The target is an anti-sigma factor antagonist from Gammaproteobacteria.

Target sequence: MNLDTQRHEDPAKSLLRVSMIGGLNTDTAPGFEATLNDAIAEDWQMVLLDMQALDYVSSAGLRVIFKAAKQLKSAGRSLAVANRQPQIEKVFQILQALPDMAVFSNDAELDEYLDAMQAKVRHHDNP

Starting binder sequence: MTKEERKEALKKLKERLSKLALSPELRGAANRSAKIYEIAIERGFPDEDLDLIAEVFEDILKRHQ

Structure prediction before any mutation:
């Protein structure tokens, strides 16, 4: 599983669009975190994650995204996501309803849930 | 589902998960699964999401039999 990123700058809106292509897992999360850290060091009011081509997210990937969102929010800036595929959308919907991810006993349990949920949603939408 | 039907669905899910939870580790997982389902009910999740959550947890516990 691989992850590529592409940037599109919109200075008029102070917006950086980051398109994500592939999967955001334990292997790709460090590289993506570096990409987000670069974006945070730049002076964008909003960083928009375009997930149209993102087909998988793990617990490690979620932590990178949530950390970046918290960092931007603390600076009066924002992180937004767009164009989630159904399996990604479901992950975010369910996790947003939970008080925190600590409901799961550890990352392995969370990843087992995420793997199963994304696979079921993917199979449903692509029979 | 009505509010009463969702409460009954939670009860039935707990019963099914308890039958699958043959070890202390699996009983812990079953309890956490039921708690997540209950939270989803409280937060007003649609029925199709509740069904998905229940199906996922049941499959995970079955794999650990």
């Amino acid at each position: 599983m691989n992850l590529d990123t592409q940037r599109h700058e919109d200075p008029a809106k102070s917006l950086l669009r980051v398109s994500m292509i592939g999967g955001l897992n334990t292997d790709t999360a460090p590289g993506f975190e570096a990409t987000l850290n670069d974006a945070i060091a730049e002076d964008w009011q909003m960083v928009l994650l375009d997930m149209q081509a993102l087909d998988y997210v793990s617990s490690a990937g979620l932590r990178v995204i949530f950390k970046a969102a918290k960092q931007l929010k603390s600076a009066g800036r924002s992180l937004a996501v767009a164009n989630r595929q159904p399996q990604i959308e479901k992950v975010f919907q369910i996790l947003q309803a939970l008080p925190d991810m600590a409901v799961f006993s550890n990352d392995a349990e969370l990843d087992e849930y995420l793997d199963a949920m994304q696979a079921k949603v993917r199979h449903h939408d692509n029979p | 589902m009505t509010k009463e039907e969702r409460k009954e669905a939670l009860k039935k899910l707990k019963e099914r998960l308890s039958k699958l939870a043959l070890s202390p580790e699996l009983r812990g997982a079953a309890n956490r699964s039921a708690k997540i389902y209950e939270i989803a009910i409280e937060r007003g999740f649609p029925d199709e999401d509740l069904d998905l959550i229940a199906e996922v947890f049941e499959d995970i516990l079955k794999r650990h039999q």

Structures and outcomes alike are computed, not measured, with each mutation judged by how its predicted interface scores.

## Trial 1: D49Q

What does D49Q, early in the binder's third helix, do to the starting design?

Predicted affinity decreases. D49 lies against the target's K90 and forms a salt bridge with it. Glutamine is polar but uncharged, so it cannot keep that bridge, which may be why the variant has no reliable placement on the target. The starting design remains the parent sequence, the best so far and the basis for the next mutation.

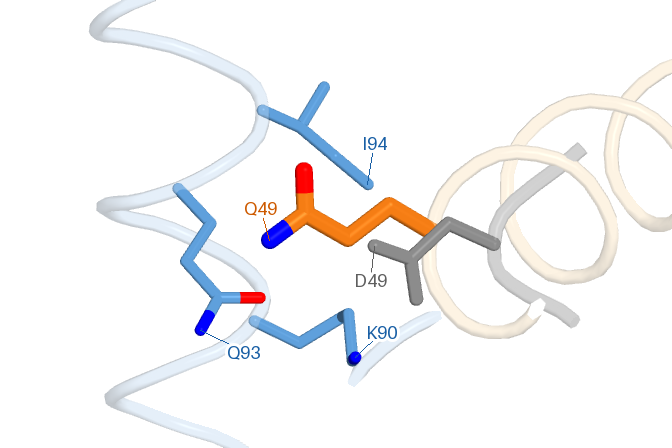
D49Q overlaid on the parent's pose near target K90, Q93 and I94, with the old side chain gray, the new one orange and target residues blue. In every panel, a dashed line is a polar contact in that particular model; the text follows the consensus of the predictions, so the two can differ.

## Trial 2: L13Y and V56N

How does the binder fare with L13Y in helix 1 and V56N in helix 3?

It scores below the parent sequence, and neither mutation is kept. L13 has no consistent contact with the target, whereas V56 nestles against target Y113, A116, M117 and K120. The variant's binding position is uncertain. A polar asparagine might suit that largely nonpolar patch less well, or tyrosine might disturb the binder's fold, but the two effects cannot be separated.

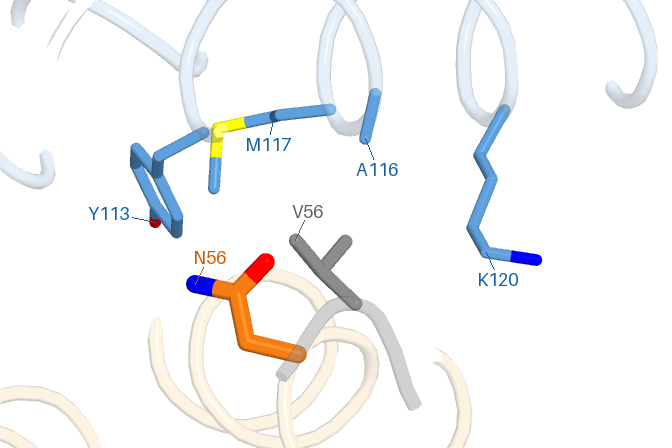
V56N overlaid on the parent's pose, with target Y113, A116, M117 and K120.

## Trial 3: A29L and H64Q

What follows from combining A29L in helix 2 with H64Q near the binder's end?

The pair is predicted to be harmless, but brings no gain and is not adopted. Leucine rests on target E109, which alanine only grazes. Glutamine preserves histidine's hydrogen bond to target E112 but not its packing, and binder I39 gains contact with target A97. These small shifts may offset one another.

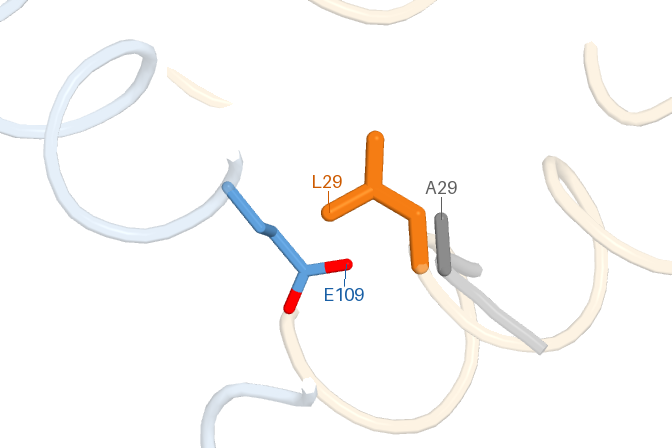
A29L beside target E109.

## Trial 4: D49I

Does the nonpolar substitution D49I change predicted affinity?

Yes, predicted affinity decreases, so the parent sequence stands. Isoleucine gives up the salt bridge to target K90, and the modelled complex is too uncertain to show whether any packing replaces it.

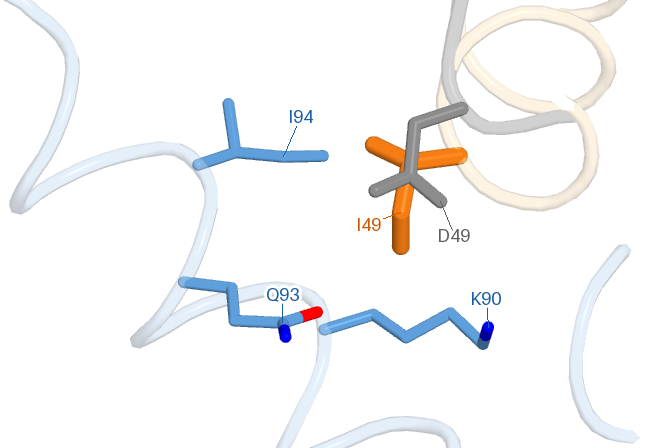
D49I with target K90, Q93 and I94.

## Trial 5: D49L and V56N

What happens when D49L and V56N are made together in helix 3?

The variant scores above the parent sequence and takes its place. L49 loses the salt bridge but still touches target K90, and now reaches Q93 and I94 too. N56 keeps only target M117 from valine's former patch.

Elsewhere, binder R32 gains a salt bridge to target E112, while binder I36 and E48 pick up target Y113 and K90, respectively. Packing is lost between binder I36 and target L98, binder R43 and target A97, and binder F57 and target Y113.

Leucine's broader packing is a plausible source of the gain, though neither mutation is tested alone. Nonpolar character at position 49 seems insufficient by itself, given the result for D49I.

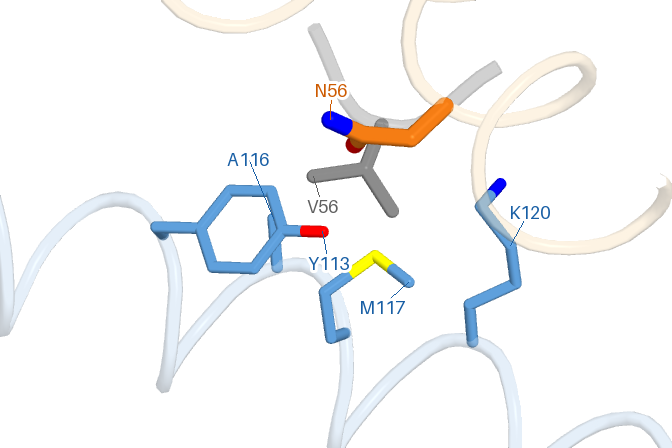
V56N with target Y113, A116, M117 and K120.

## Trial 6: K35L and L52Y

How do K35L in helix 2 and L52Y in helix 3 affect the design?

Together they are predicted to be very harmful, and both are dropped. K35 only brushes target V103, but L52 sits among target K90, K120 and V121. No dependable binding arrangement emerges for the variant. Tyrosine's ring may be too bulky for leucine's place, although K35L could also contribute.

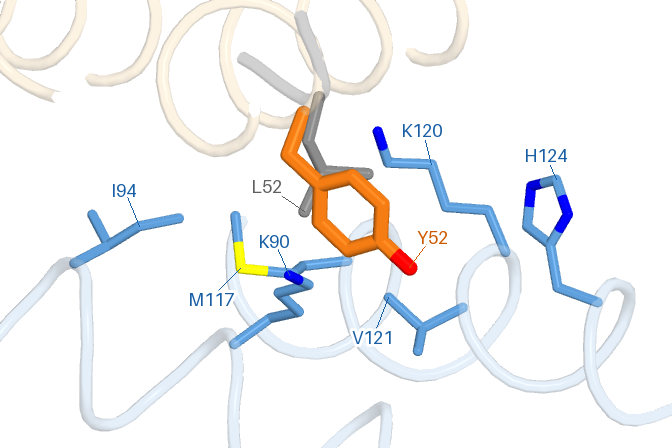
L52Y with target K90, I94, M117, K120, V121 and H124.

## Trial 7: R43H and L52E

Where does a variant with R43H in helix 2 and L52E in helix 3 stand?

It scores far below the parent sequence and is set aside. In the parent, R43 leans on target P99, and L52 on target K90, K120 and V121. Glutamate might seem a natural partner for those lysines, yet the variant cannot be placed with confidence. The site may need nonpolar packing more than charge, or the shorter histidine may be the problem.

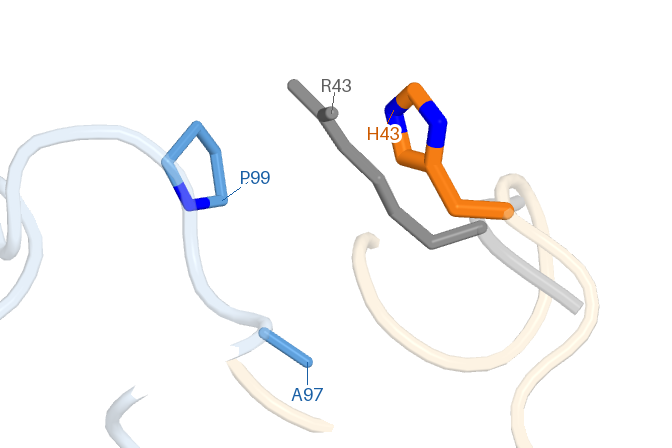
R43H overlaid on the parent's pose, with target A97 and P99.

## Trial 8: L49M and N56R

What is the effect of changing helix 3 with L49M and N56R?

Predicted affinity decreases sharply, so L49 and N56 stay. L49 contacts target K90, Q93 and I94, and N56 contacts target M117, while the contacts of their replacements are unresolved. Flexible methionine may fit less snugly, or the long, positive arginine may crowd the interface near target K120.

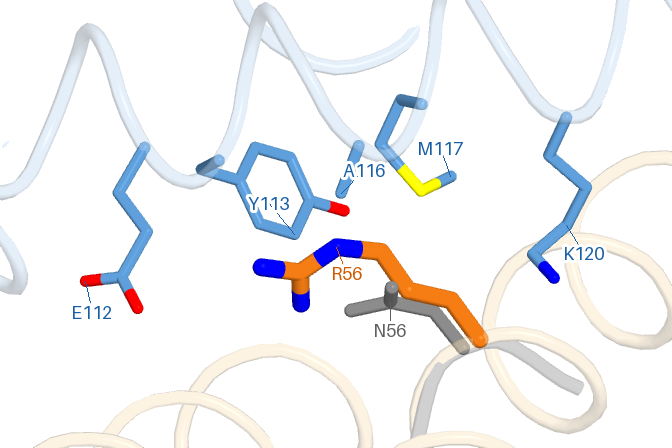
N56R overlaid on the parent's pose, with target E112, Y113, A116, M117 and K120.

## Trial 9: S33H

Does S33H, in the binder's second helix, make a difference?

It is predicted to be harmful and is not kept. S33 makes no lasting contact with the target, yet with histidine the binding position becomes uncertain. Lost contacts cannot explain this, but there may be little room for a ring where serine sits.

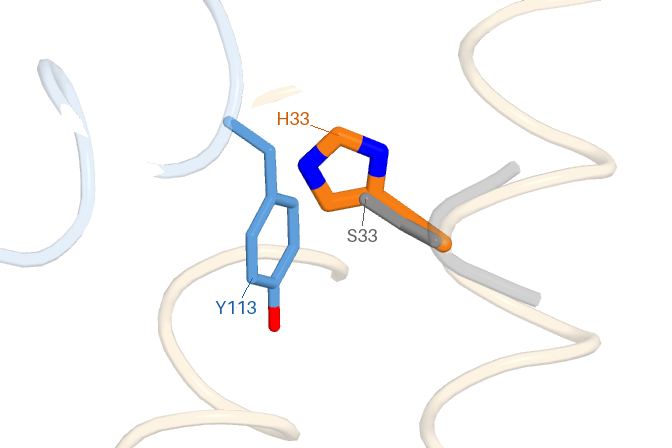
S33H near target Y113.

## Trial 10: P46S

What does P46S do in the loop joining the binder's second and third helices?

Predicted affinity increases greatly, and S46 joins the parent sequence. Neither proline nor serine touches the target consistently, so direct contacts do not explain the gain. Proline restricts the backbone, and serine may let the loop position the neighboring helices more favorably.

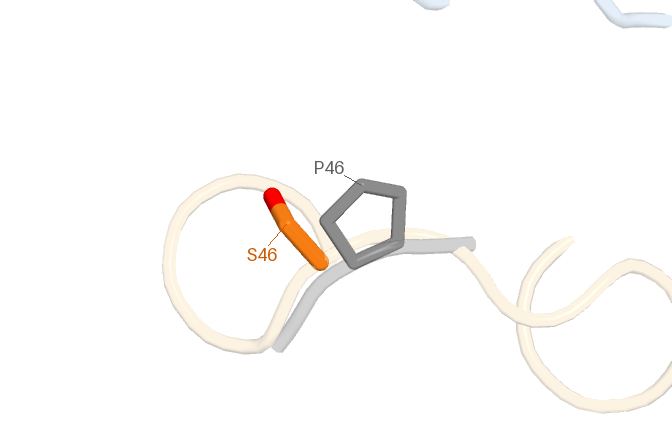
P46S, with no target residue close enough to be drawn.

## Trial 11: S33H

With S46 now in place, how does S33H fare?

It scores far below the new parent sequence, and serine stays. Once more, a residue without regular target contacts gives way to histidine, and the complex becomes unreliable. Seeing this in two backgrounds strengthens the inference that space at position 33 is limited.

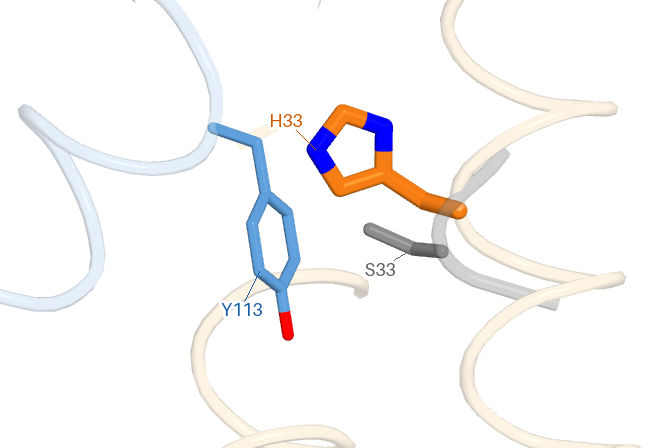
S33H with target Y113.

## Trial 12: L49I

Does it matter if L49I exchanges leucine for its isomer?

Yes, the exchange is predicted to be very harmful, and leucine is retained. Both side chains touch target K90, Q93 and I94, so the contact partners do not explain the difference. Isoleucine branches closer to the backbone and is less favorable in helices, which suggests that shape or helix stability matters here.

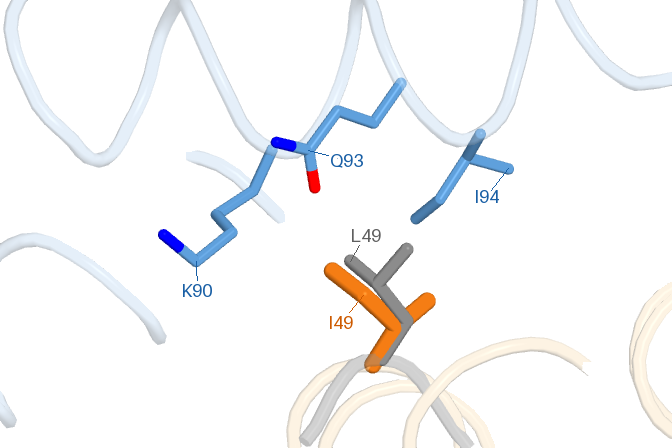
L49I with target K90, Q93 and I94.

## Trial 13: F45L

How does the design respond to F45L in the loop before helix 3?

It scores above the parent sequence, and L45 is carried forward. F45 lies against target I94 and A97, whereas leucine touches only A97. Binder R43 also loses its packing against target P99. These losses offer no obvious reason for a gain, though a smaller nonpolar side chain may let the loop settle more comfortably.

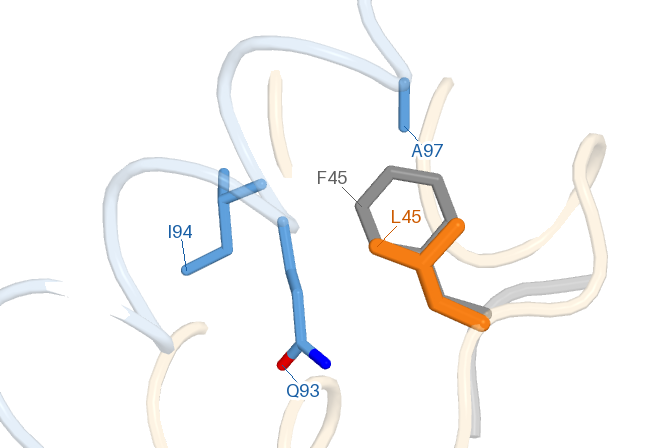
F45L with target Q93, I94 and A97.

## Trial 14: K35F and I53V

What comes of pairing K35F in helix 2 with I53V in helix 3?

Predicted affinity decreases steeply, and the pair is discarded. F35 makes fuller contact with target V103 than lysine does, and V53 still touches target I94, but binder I39 loses target P99. The smaller valine may leave a gap, or the new ring may shift helix 2. Either mutation could be responsible.

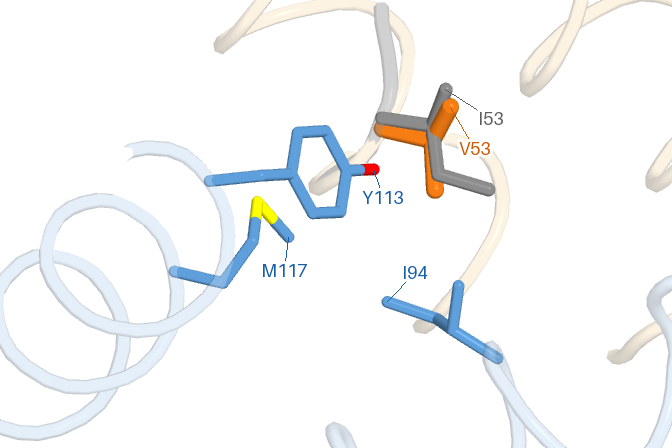
I53V with target I94, Y113 and M117.

## Trial 15: A29K and N56V

What if A29K is introduced while N56V restores the original valine?

The combination scores below the parent sequence, which is unchanged. A29 only skims target E112, while K29 forms salt bridges with target E109 and E112. V56 adds target Y113 and A116 to asparagine's contact with M117. Binder L45 and I60 gain target I94 and E112, respectively, and binder R32 trades target V103 for S105.

The richer contacts do not account for the result. One possibility is that K29 competes with binder R32 for the same glutamates.

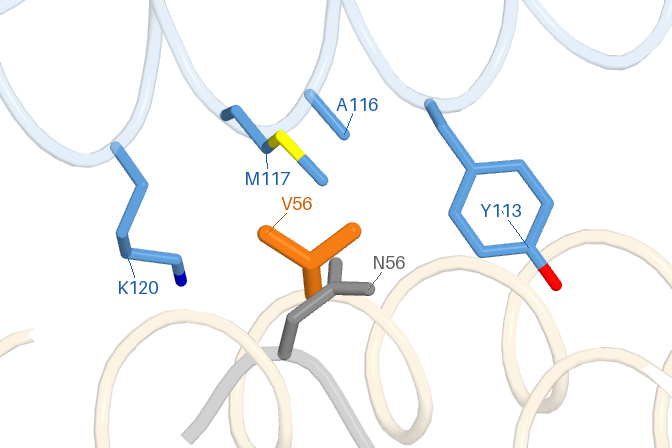
N56V with target Y113, A116, M117 and K120.

## Trial 16: E55D and R63I

How do E55D and R63I, both in helix 3, compare with the parent sequence?

They are predicted to be harmful together, and neither is adopted. E55 rests against target K120 and hydrogen bonds to target H124. The shorter aspartate keeps the packing and forms a salt bridge with K120, but loses the bond to H124. Isoleucine also gives up R63's marginal contact with target E112. Either the shorter reach or the lost positive charge could matter.

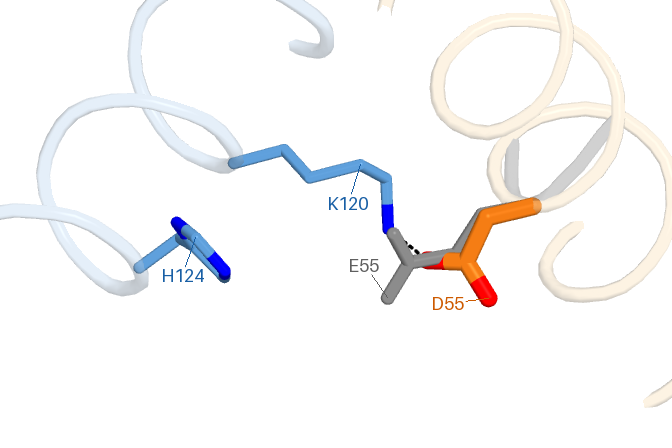
E55D with target K120 and H124.

## Trial 17: R63Y

What does R63Y do on its own?

Predicted affinity decreases, so arginine remains. R63 scarcely reaches target E112, and tyrosine finds no stable partner on the target. Arginine may supply a longer-range attraction to this acidic area or support its own helix. This also suggests that E55D need not explain the previous trial's loss.

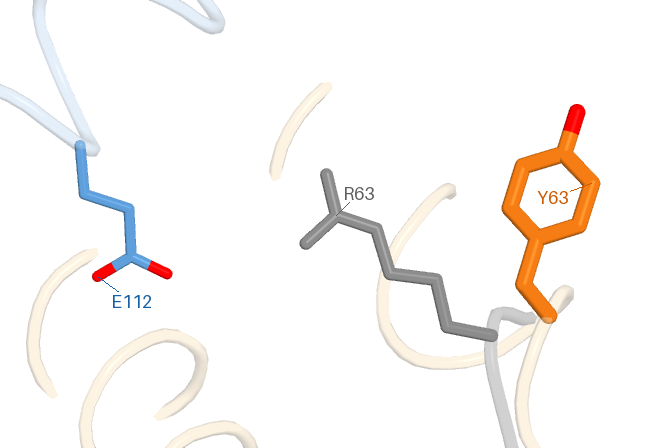
R63Y near target E112.

## Trial 18: E48S and L52K

What is the result of making E48S and L52K in helix 3?

The variant scores far below the parent sequence and is not kept. Serine cannot reproduce E48's salt bridge to target K90, and lysine puts a positive charge where L52 meets target K90, K120 and V121. Lost attraction and added repulsion are both plausible, but the variant's placement is too doubtful to confirm either.

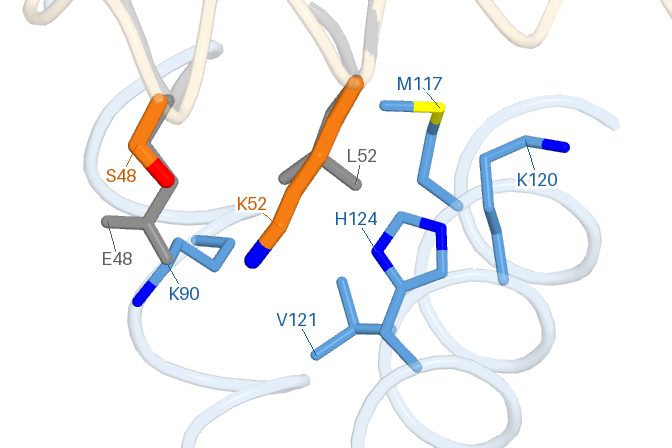
L52K and E48S overlaid on the parent's pose, with target K90, M117, K120, V121 and H124.

## Trial 19: D59E

Does lengthening an acidic side chain in helix 3 with D59E alter the prediction?

Predicted affinity is about the same, and the parent sequence keeps D59. Aspartate and glutamate both form a salt bridge with target K120, whose flexible side chain can probably accommodate either length.

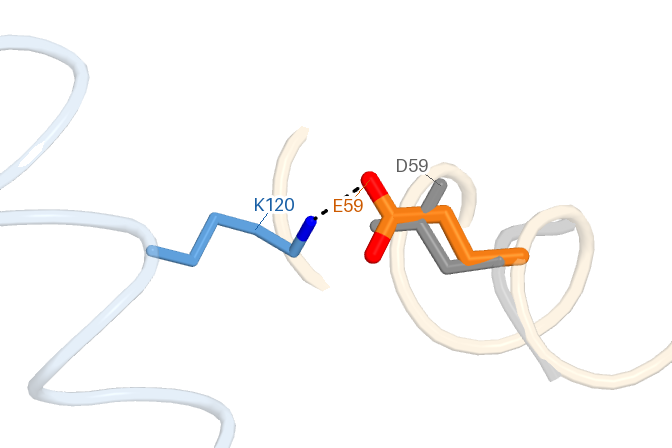
D59E with target K120.

## The final design and its interface

The best design is the one from trial 13, carrying F45L, P46S, D49L and V56N. It scores far above the starting design, and its interface is predicted with confidence.

Final binder sequence: MTKEERKEALKKLKERLSKLALSPELRGAANRSAKIYEIAIERGLSDELLDLIAENFEDILKRHQ

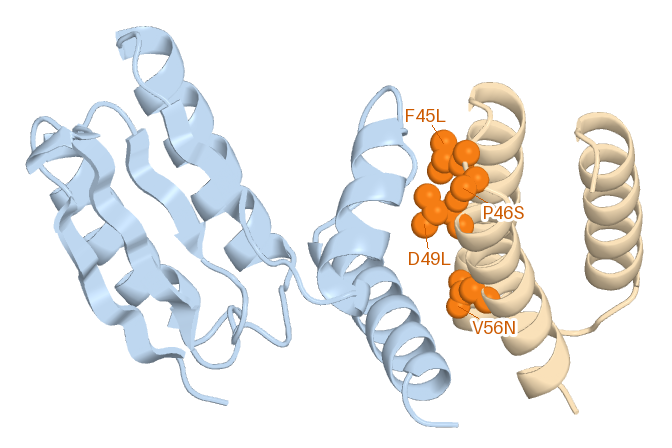
The whole final complex, with the target pale blue, the binder pale orange and side chains that differ from the start as orange spheres.

The predictions favor a nonpolar center spread over two binder helices. On helix 2, I36 meets target L98, V103, F104 and Y113, while I39 meets target L98 and P99. On helix 3, L49 covers target K90, Q93 and I94, L52 lies among target K90, K120 and V121, and I53 touches target I94. Exact shape appears to count, with leucine strongly preferred to isoleucine at position 49.

Around this center, the favored design places charged and polar side chains. Binder R32 pairs with target E109 and E112, and binder R43 hydrogen bonds to the backbone of target A97. The binder's acidic E48, E55 and D59 engage the target's K90, K120 and H124, with either acid serving at position 59. Binder N56 rests on target M117, although its own benefit is never isolated. In the binder's loop, the predictions favor leucine over phenylalanine at position 45 and, especially, serine over proline at position 46.

The predictions argue against histidine at binder position 33 and tyrosine at position 63. They also discourage aromatic or charged replacements for L52, though each of those comes with a second mutation. Extra contacts alone are a poor guide: this target is predicted to prefer well-fitted aliphatic side chains, bordered by complementary charges.